Engineer: Two sequences to start. The target is the DUF3006 domain-containing protein from Cytobacillus horneckiae, possibly one domain of it: MYSAYFDRKEGNQAVILIESLKKQITVHAEKLPEDCFPGTWLKIELQDGQPSHIHIDKDKTEKEQAKTAGLLAKLQSKKGKSNYKK
The starting reference is a nanobody of 117 residues, numbered straight along its chain: QVQLQESGGGLVQPGGSLRLSCAASGSIVSFYNVGWYRQAPGKQREPVAISARFGKTGYAEPVKGRFTISRDNAQNKVYLQMNSLKPEDTAVYYCWLQDPDTGEESWGQGTQVTVSS
Where on the target does it sit?

Analyst: On a face built from strands and helices. The strands supply Y5, L17, I18, K22, K23 and W41; the helices supply E19, E64, K67, T68, L71, L72, K74 and L75. So there are greasy patches, a tryptophan, and a mix of acids and lysines. In the binder, F31 and N33 come from CDR1, I50 to K56 from CDR2, D101 from CDR3, and P47 from the framework. The structures and every effect on binding discussed here are a prediction model's plausible estimates; nothing has been measured.

Engineer: The first variant pairs F31W with K56P. In the reference, F31 lies against the target's L17, K22 and K23, and K56 against its T68. What happens?

Analyst: Binding is predicted to stay about level, so the reference stands. W31 now rests on the target's I18, E19 and K22, while P56 keeps T68. The larger ring exchanges some neighbors for others, which may be why little changes.

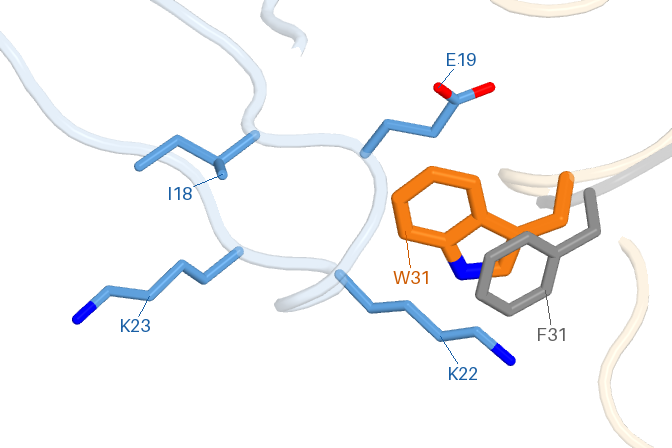
F31W, with the old side chain in gray, the new one in orange and the target's I18, E19, K22 and K23 in blue. Throughout, dashed lines are the polar contacts of just the one model drawn; the text goes by what most predictions agree on, which may be fewer bonds.

Engineer: Next is D101N alone. D101 forms a salt bridge with the target's K67 but also sits near E19, a like charge. Does removing the charge matter?

Analyst: The prediction shows no real change, and the reference is kept. N101 only grazes the target's E19, K60, E64 and K67. An attraction and a repulsion disappear together, so they may roughly cancel. Elsewhere, the binder's R53 loses its salt bridge with E64.

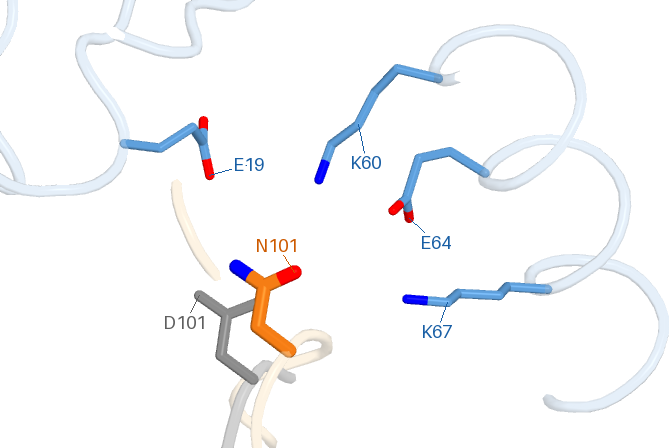
D101N near the target's E19, K60, E64 and K67.

Engineer: The third variant is R53H. R53 bridges to the target's E19 and E64 and lies on W41, with the lysines K60 and K67 close by. What does histidine do there?

Analyst: It is predicted to leave binding roughly where it was, so R53 remains. H53 still lies on W41 but makes neither salt bridge. Arginine's nearness to two lysines may have offset part of what those bridges gave.

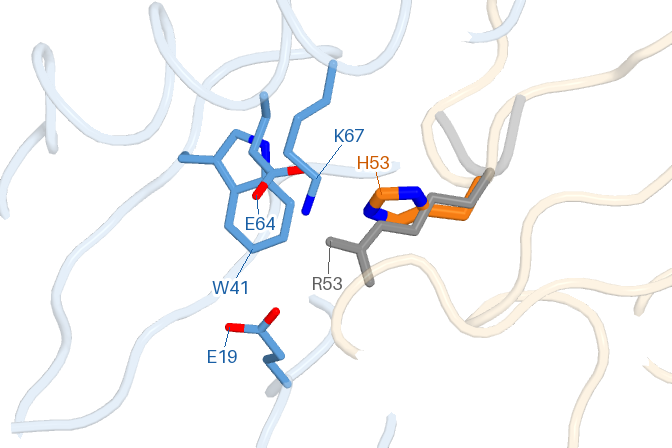
R53H beside the target's E19, W41, E64 and K67.

Engineer: F31W returns, this time with T57S. F31 still covers the target's L17, K22 and K23; T57 just brushes L72. How does this pair fare?

Analyst: It is predicted to be on par with the reference, which is unchanged. W31 settles only on the target's K22, and S57 brushes L72 as threonine did. The binder's D101 loses its bridge to K67, while I50 gains contact with K74. Tryptophan's size seems to bring little when it reaches so few neighbors.

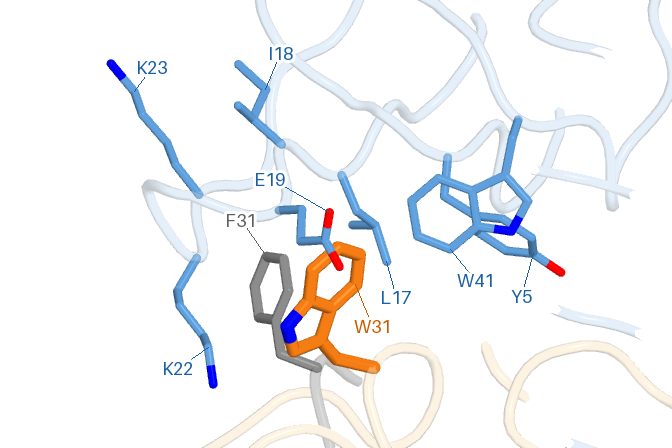
F31W among the target's Y5, L17, I18, E19, K22, K23 and W41.

Engineer: Now F31W comes with I28D. I28 lightly touches the target's K22, and F31 has the same three neighbors as before. What is the outcome?

Analyst: This variant is predicted to boost binding by a large margin, so D28 and W31 both carry forward. W31 lies against the target's L17, I18 and K22, while D28 makes no lasting contact. The binder's R53 is also no longer crowded by K60, though A52 loses T68. An acid near a lysine-rich edge may help through charge, but I28D is never tried alone, so the pair shares the credit.

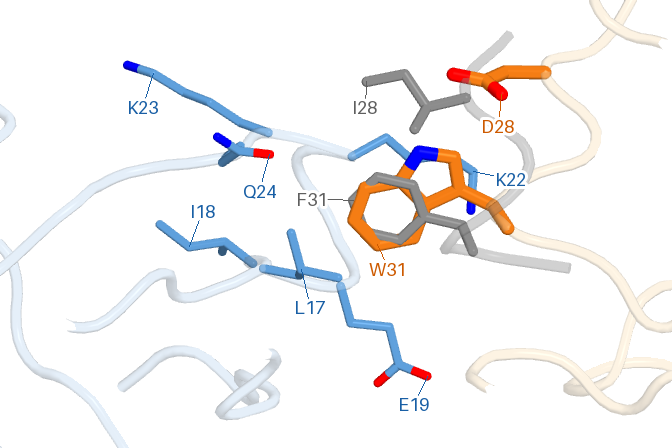
I28D and F31W near the target's L17, I18, E19, K22, K23 and Q24.

Engineer: On this new reference, D101N is tried once more. D101 now sits near the target's E19, acid facing acid. Does the background alter the answer?

Analyst: It does: the mutation is predicted to boost binding plainly, and N101 joins the reference. Asparagine hydrogen-bonds to the target's E19. Being neutral, it likely replaces a repulsion with an attraction.

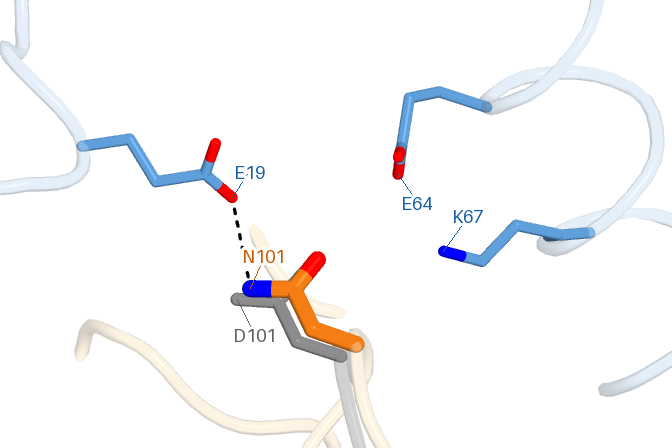
D101N near the target's E19, E64 and K67.

Engineer: The next variant joins N33D and Y59R. N33 rests on the target's L71, and Y59 skims L75. What follows?

Analyst: The pair is predicted to diminish binding, so N33 and Y59 stay. Both new residues keep their old neighbors, but the binder's R53 again comes near K60. A charged D33 against a leucine is a poor match, which may contribute; the two mutations can't be separated.

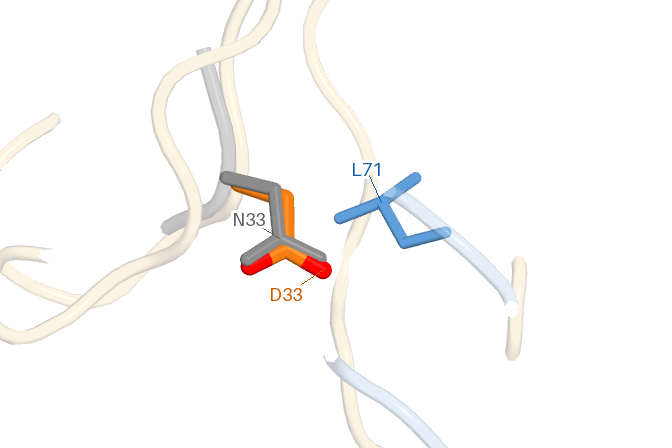
N33D against the target's L71.

Engineer: Then T57V with Y59F. T57 brushes the target's L72 and Y59 brushes L75. Do these changes register?

Analyst: Hardly; binding is predicted to hold steady, and the reference is retained. V57 and F59 make the same light contacts. Both replacements are close in size to the originals, which fits the flat result.

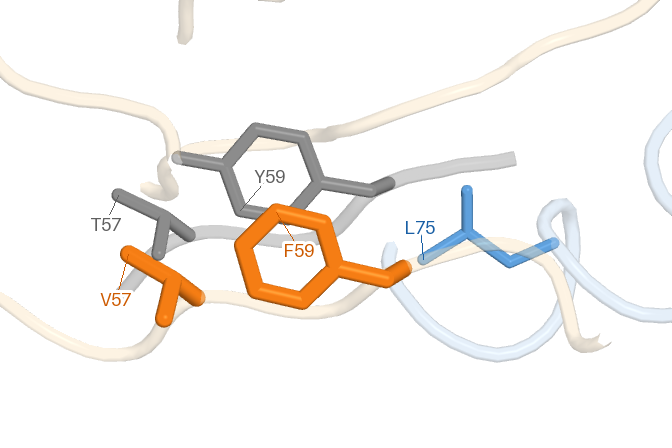
T57V and Y59F, with the target's L75 drawn.

Engineer: T57D comes with N101I next. T57 still grazes the target's L72, and N101 hydrogen-bonds to E19. How does binding respond?

Analyst: It is predicted to diminish sharply, so both mutations are dropped. I101 lies against E19 but cannot hydrogen-bond to it through its side chain, and D57 sets a charge beside L72. The binder's W31 also loses I18, and R53 loses W41. Either mutation could be responsible.

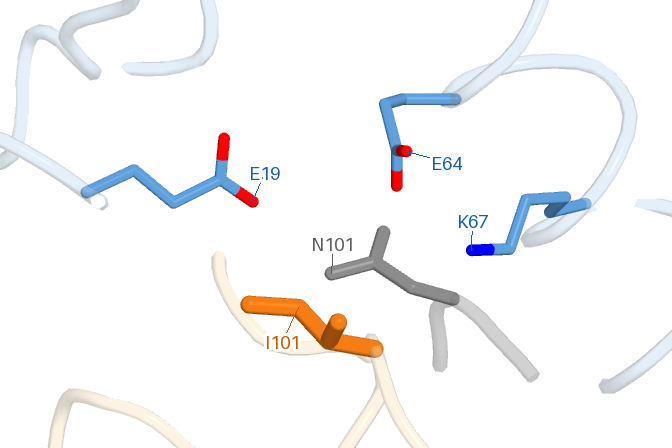
N101I near the target's E19, E64 and K67.

Engineer: What about G58F with Y59K? G58 brushes the target's L72 and L75, and Y59 brushes L75.

Analyst: A large loss of binding is predicted, and the reference keeps G58 and Y59. F58 does gain contact with the target's L75 and Q76, but K59 has none. Meanwhile the binder's P47 loses K74, I50 loses L72 and W96 loses L71. A bulky ring in place of glycine may disturb its neighbors, though K59 could share the blame.

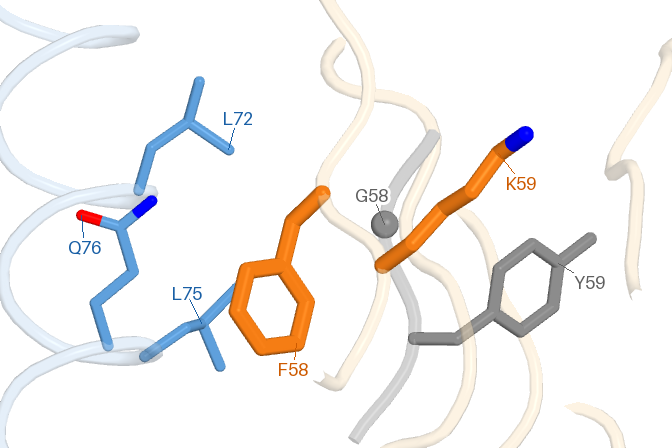
G58F and Y59K near the target's L72, L75 and Q76.

Engineer: A52D and Y59G come together. A52 makes slight contact with the target's T68 and L71, and Y59 with L75. What is the result?

Analyst: Binding is predicted to diminish greatly, so neither is kept. That comes despite D52 hydrogen-bonding to the target's T68 and the binder's I50 reaching K74. G59 still brushes L75. The contacts don't explain the drop, and the pair leaves its source open.

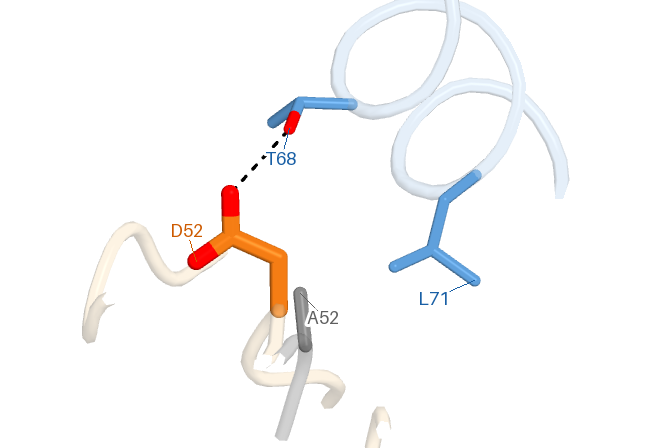
A52D near the target's T68 and L71.

Engineer: I50V is a single, small change. I50 rests on the target's L71, L72 and L75. Is valine enough?

Analyst: Not by this prediction, which has the mutation diminish binding; I50 stays. V50 touches the same three leucines, but it is smaller and probably fills the greasy patch less fully.

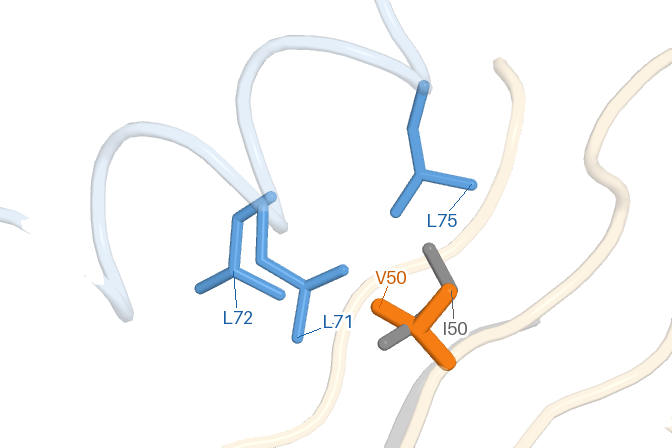
I50V against the target's L71, L72 and L75.

Engineer: The same position then takes I50R, replacing isoleucine's hold on those three leucines. How does arginine do?

Analyst: It too is predicted to diminish binding, and I50 remains. The R50 side chain hydrogen-bonds to the backbone of the target's L71 and lies on L71, K74 and L75, but L72 is lost. Its positive charge also sits near that of K74, a likely cost.

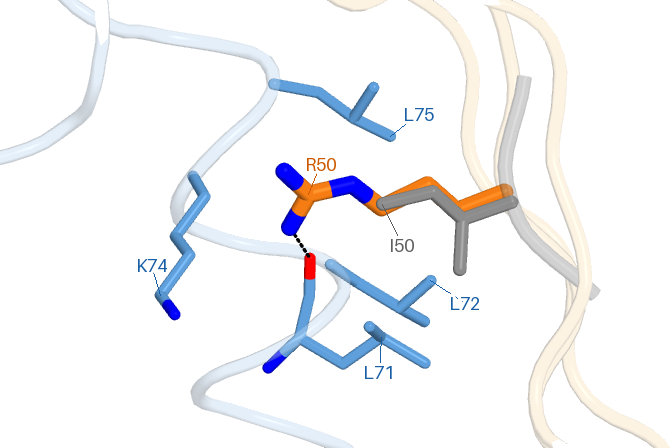
I50R near the target's L71, L72, K74 and L75.

Engineer: N101S tests a smaller polar residue where N101 hydrogen-bonds to the target's E19. Does serine substitute?

Analyst: Serine is predicted to diminish binding, so N101 is retained. S101 makes no lasting contact with the target, perhaps because it is too short to reach E19. The binder's R53 also loses W41.

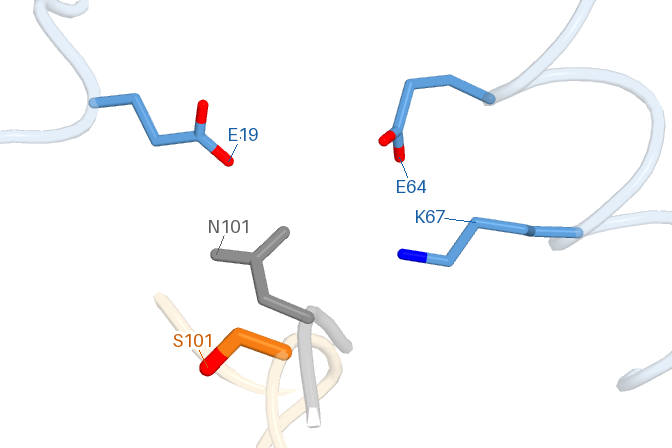
N101S near the target's E19, E64 and K67.

Engineer: Next, W31F and N101D put the starting residues back at both positions, with D28 still present. W31 covers the target's L17, I18, K22 and K23; N101 bonds to E19. What then?

Analyst: Binding is predicted to fall steeply, and the reference holds. F31 touches only the target's K22, and D101 again faces E19 with a like charge. Lost aromatic surface and renewed repulsion both fit, but their shares are unknown.

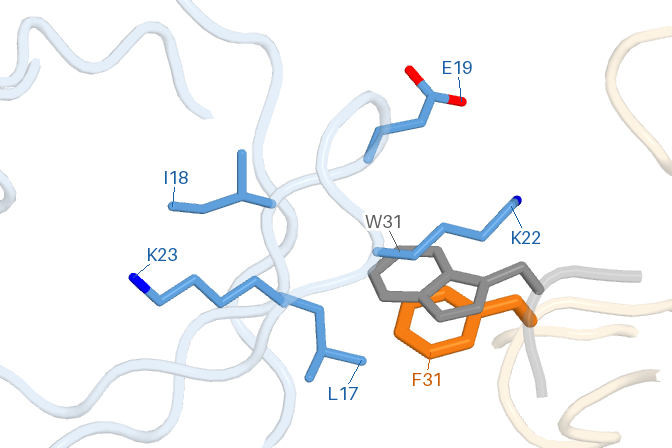
W31F near the target's L17, I18, E19, K22 and K23.

Engineer: W31E is paired with I50D. The tryptophan has those same four neighbors, and I50 has its three leucines. How do two acids fare?

Analyst: Very poorly: the pair is predicted to diminish binding by a wide margin, and is rejected. The model can't place either new side chain reliably, so no contacts can be read. Swapping two large hydrophobic groups for charges probably removes much of what holds this surface.

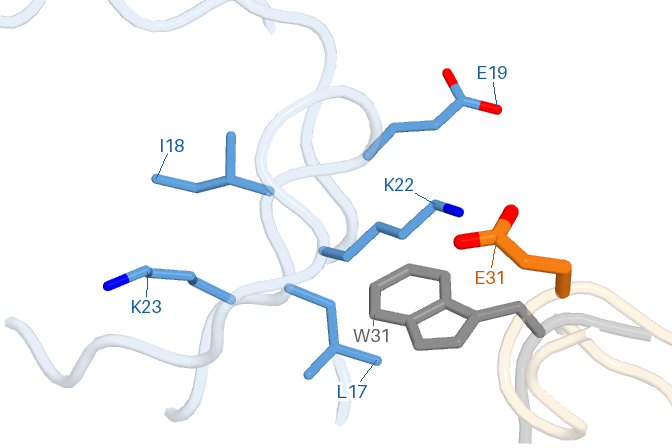
W31E near the target's L17, I18, E19, K22 and K23.

Engineer: F54M comes with N101K. F54 lies on the target's Y5, L17 and W41, and N101 bonds to E19. What changes?

Analyst: Binding is predicted to drop heavily, so the reference is unaltered. M54 keeps Y5 and W41, with a backbone hydrogen bond to Y5, but loses L17. K101 finds no steady partner, even with acids nearby, and the binder's R53 loses its bridge to E64. Methionine lacks the aromatic ring, a plausible cost, though N101K may matter as much.

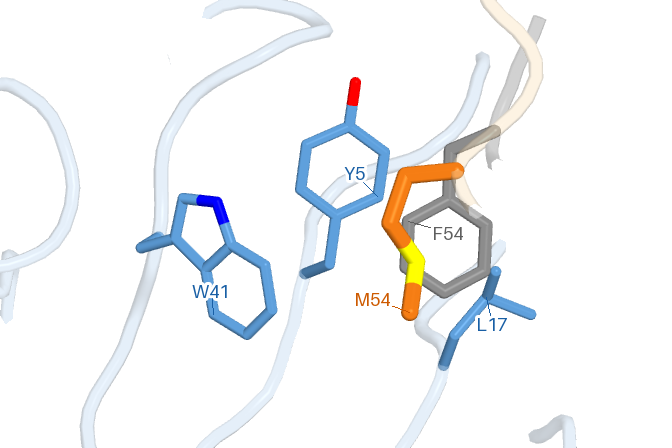
F54M near the target's Y5, L17 and W41.

Engineer: The last variant is K56I. K56 lies against the target's T68. Does isoleucine serve there?

Analyst: It is predicted to diminish binding, so K56 stays. I56 still rests on T68, and the contacts show no clear cause; the lost positive charge is one possibility.

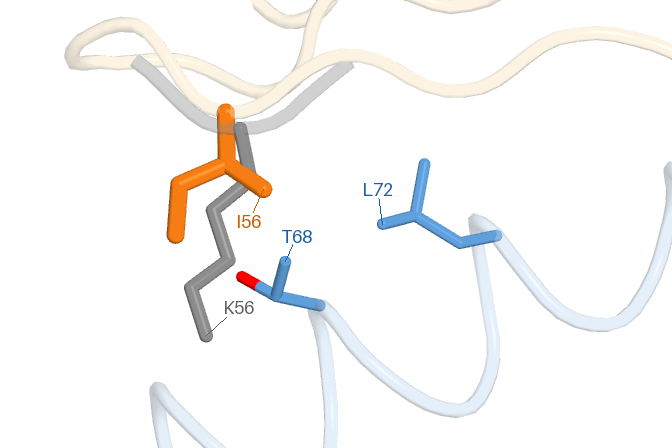
K56I near the target's T68 and L72.

Engineer: So which design ends up best?

Analyst: The reference with I28D, F31W and D101N, predicted to bind far better than the start: QVQLQESGGGLVQPGGSLRLSCAASGSDVSWYNVGWYRQAPGKQREPVAISARFGKTGYAEPVKGRFTISRDNAQNKVYLQMNSLKPEDTAVYYCWLQDPNTGEESWGQGTQVTVSS

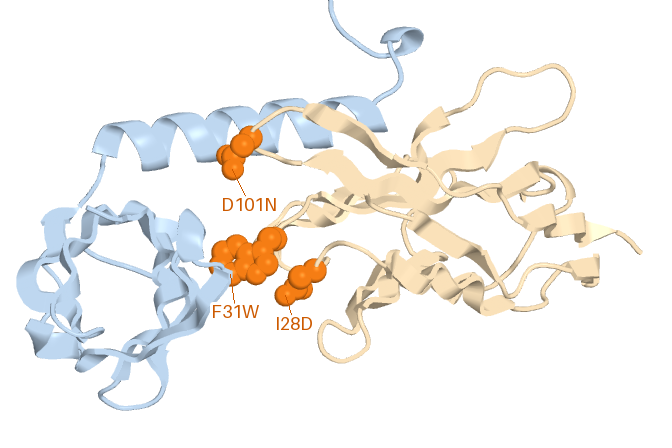
The whole final complex, with the target in pale blue, the binder in pale orange and the side chains that differ from the start as orange spheres.

Engineer: What does this target want from a binder?

Analyst: The predictions favor three anchors. Position 50 should carry a full-sized hydrophobic residue against L71, L72 and L75: isoleucine outdoes valine and arginine. Position 31 suits a broad aromatic over L17, I18, K22 and K23, but F31W pays off only alongside I28D. Position 101 wants asparagine for E19; aspartate and serine do worse there, as do isoleucine and lysine, though some of those came in pairs. Its benefit also appears only once D28 and W31 are present.

Around these, an aromatic at 54 fits Y5, L17 and W41, and lysine at 56 beats isoleucine. Arginine at 53 can bridge E19 and E64, yet histidine matched it in the starting design. Position 57 tolerates small changes, and phenylalanine passes at 59.

What to avoid is charge against the leucines, an acid facing E19, and, more tentatively, bulk at 58 or acids at 33, 52 and 57, which were tried only in pairs.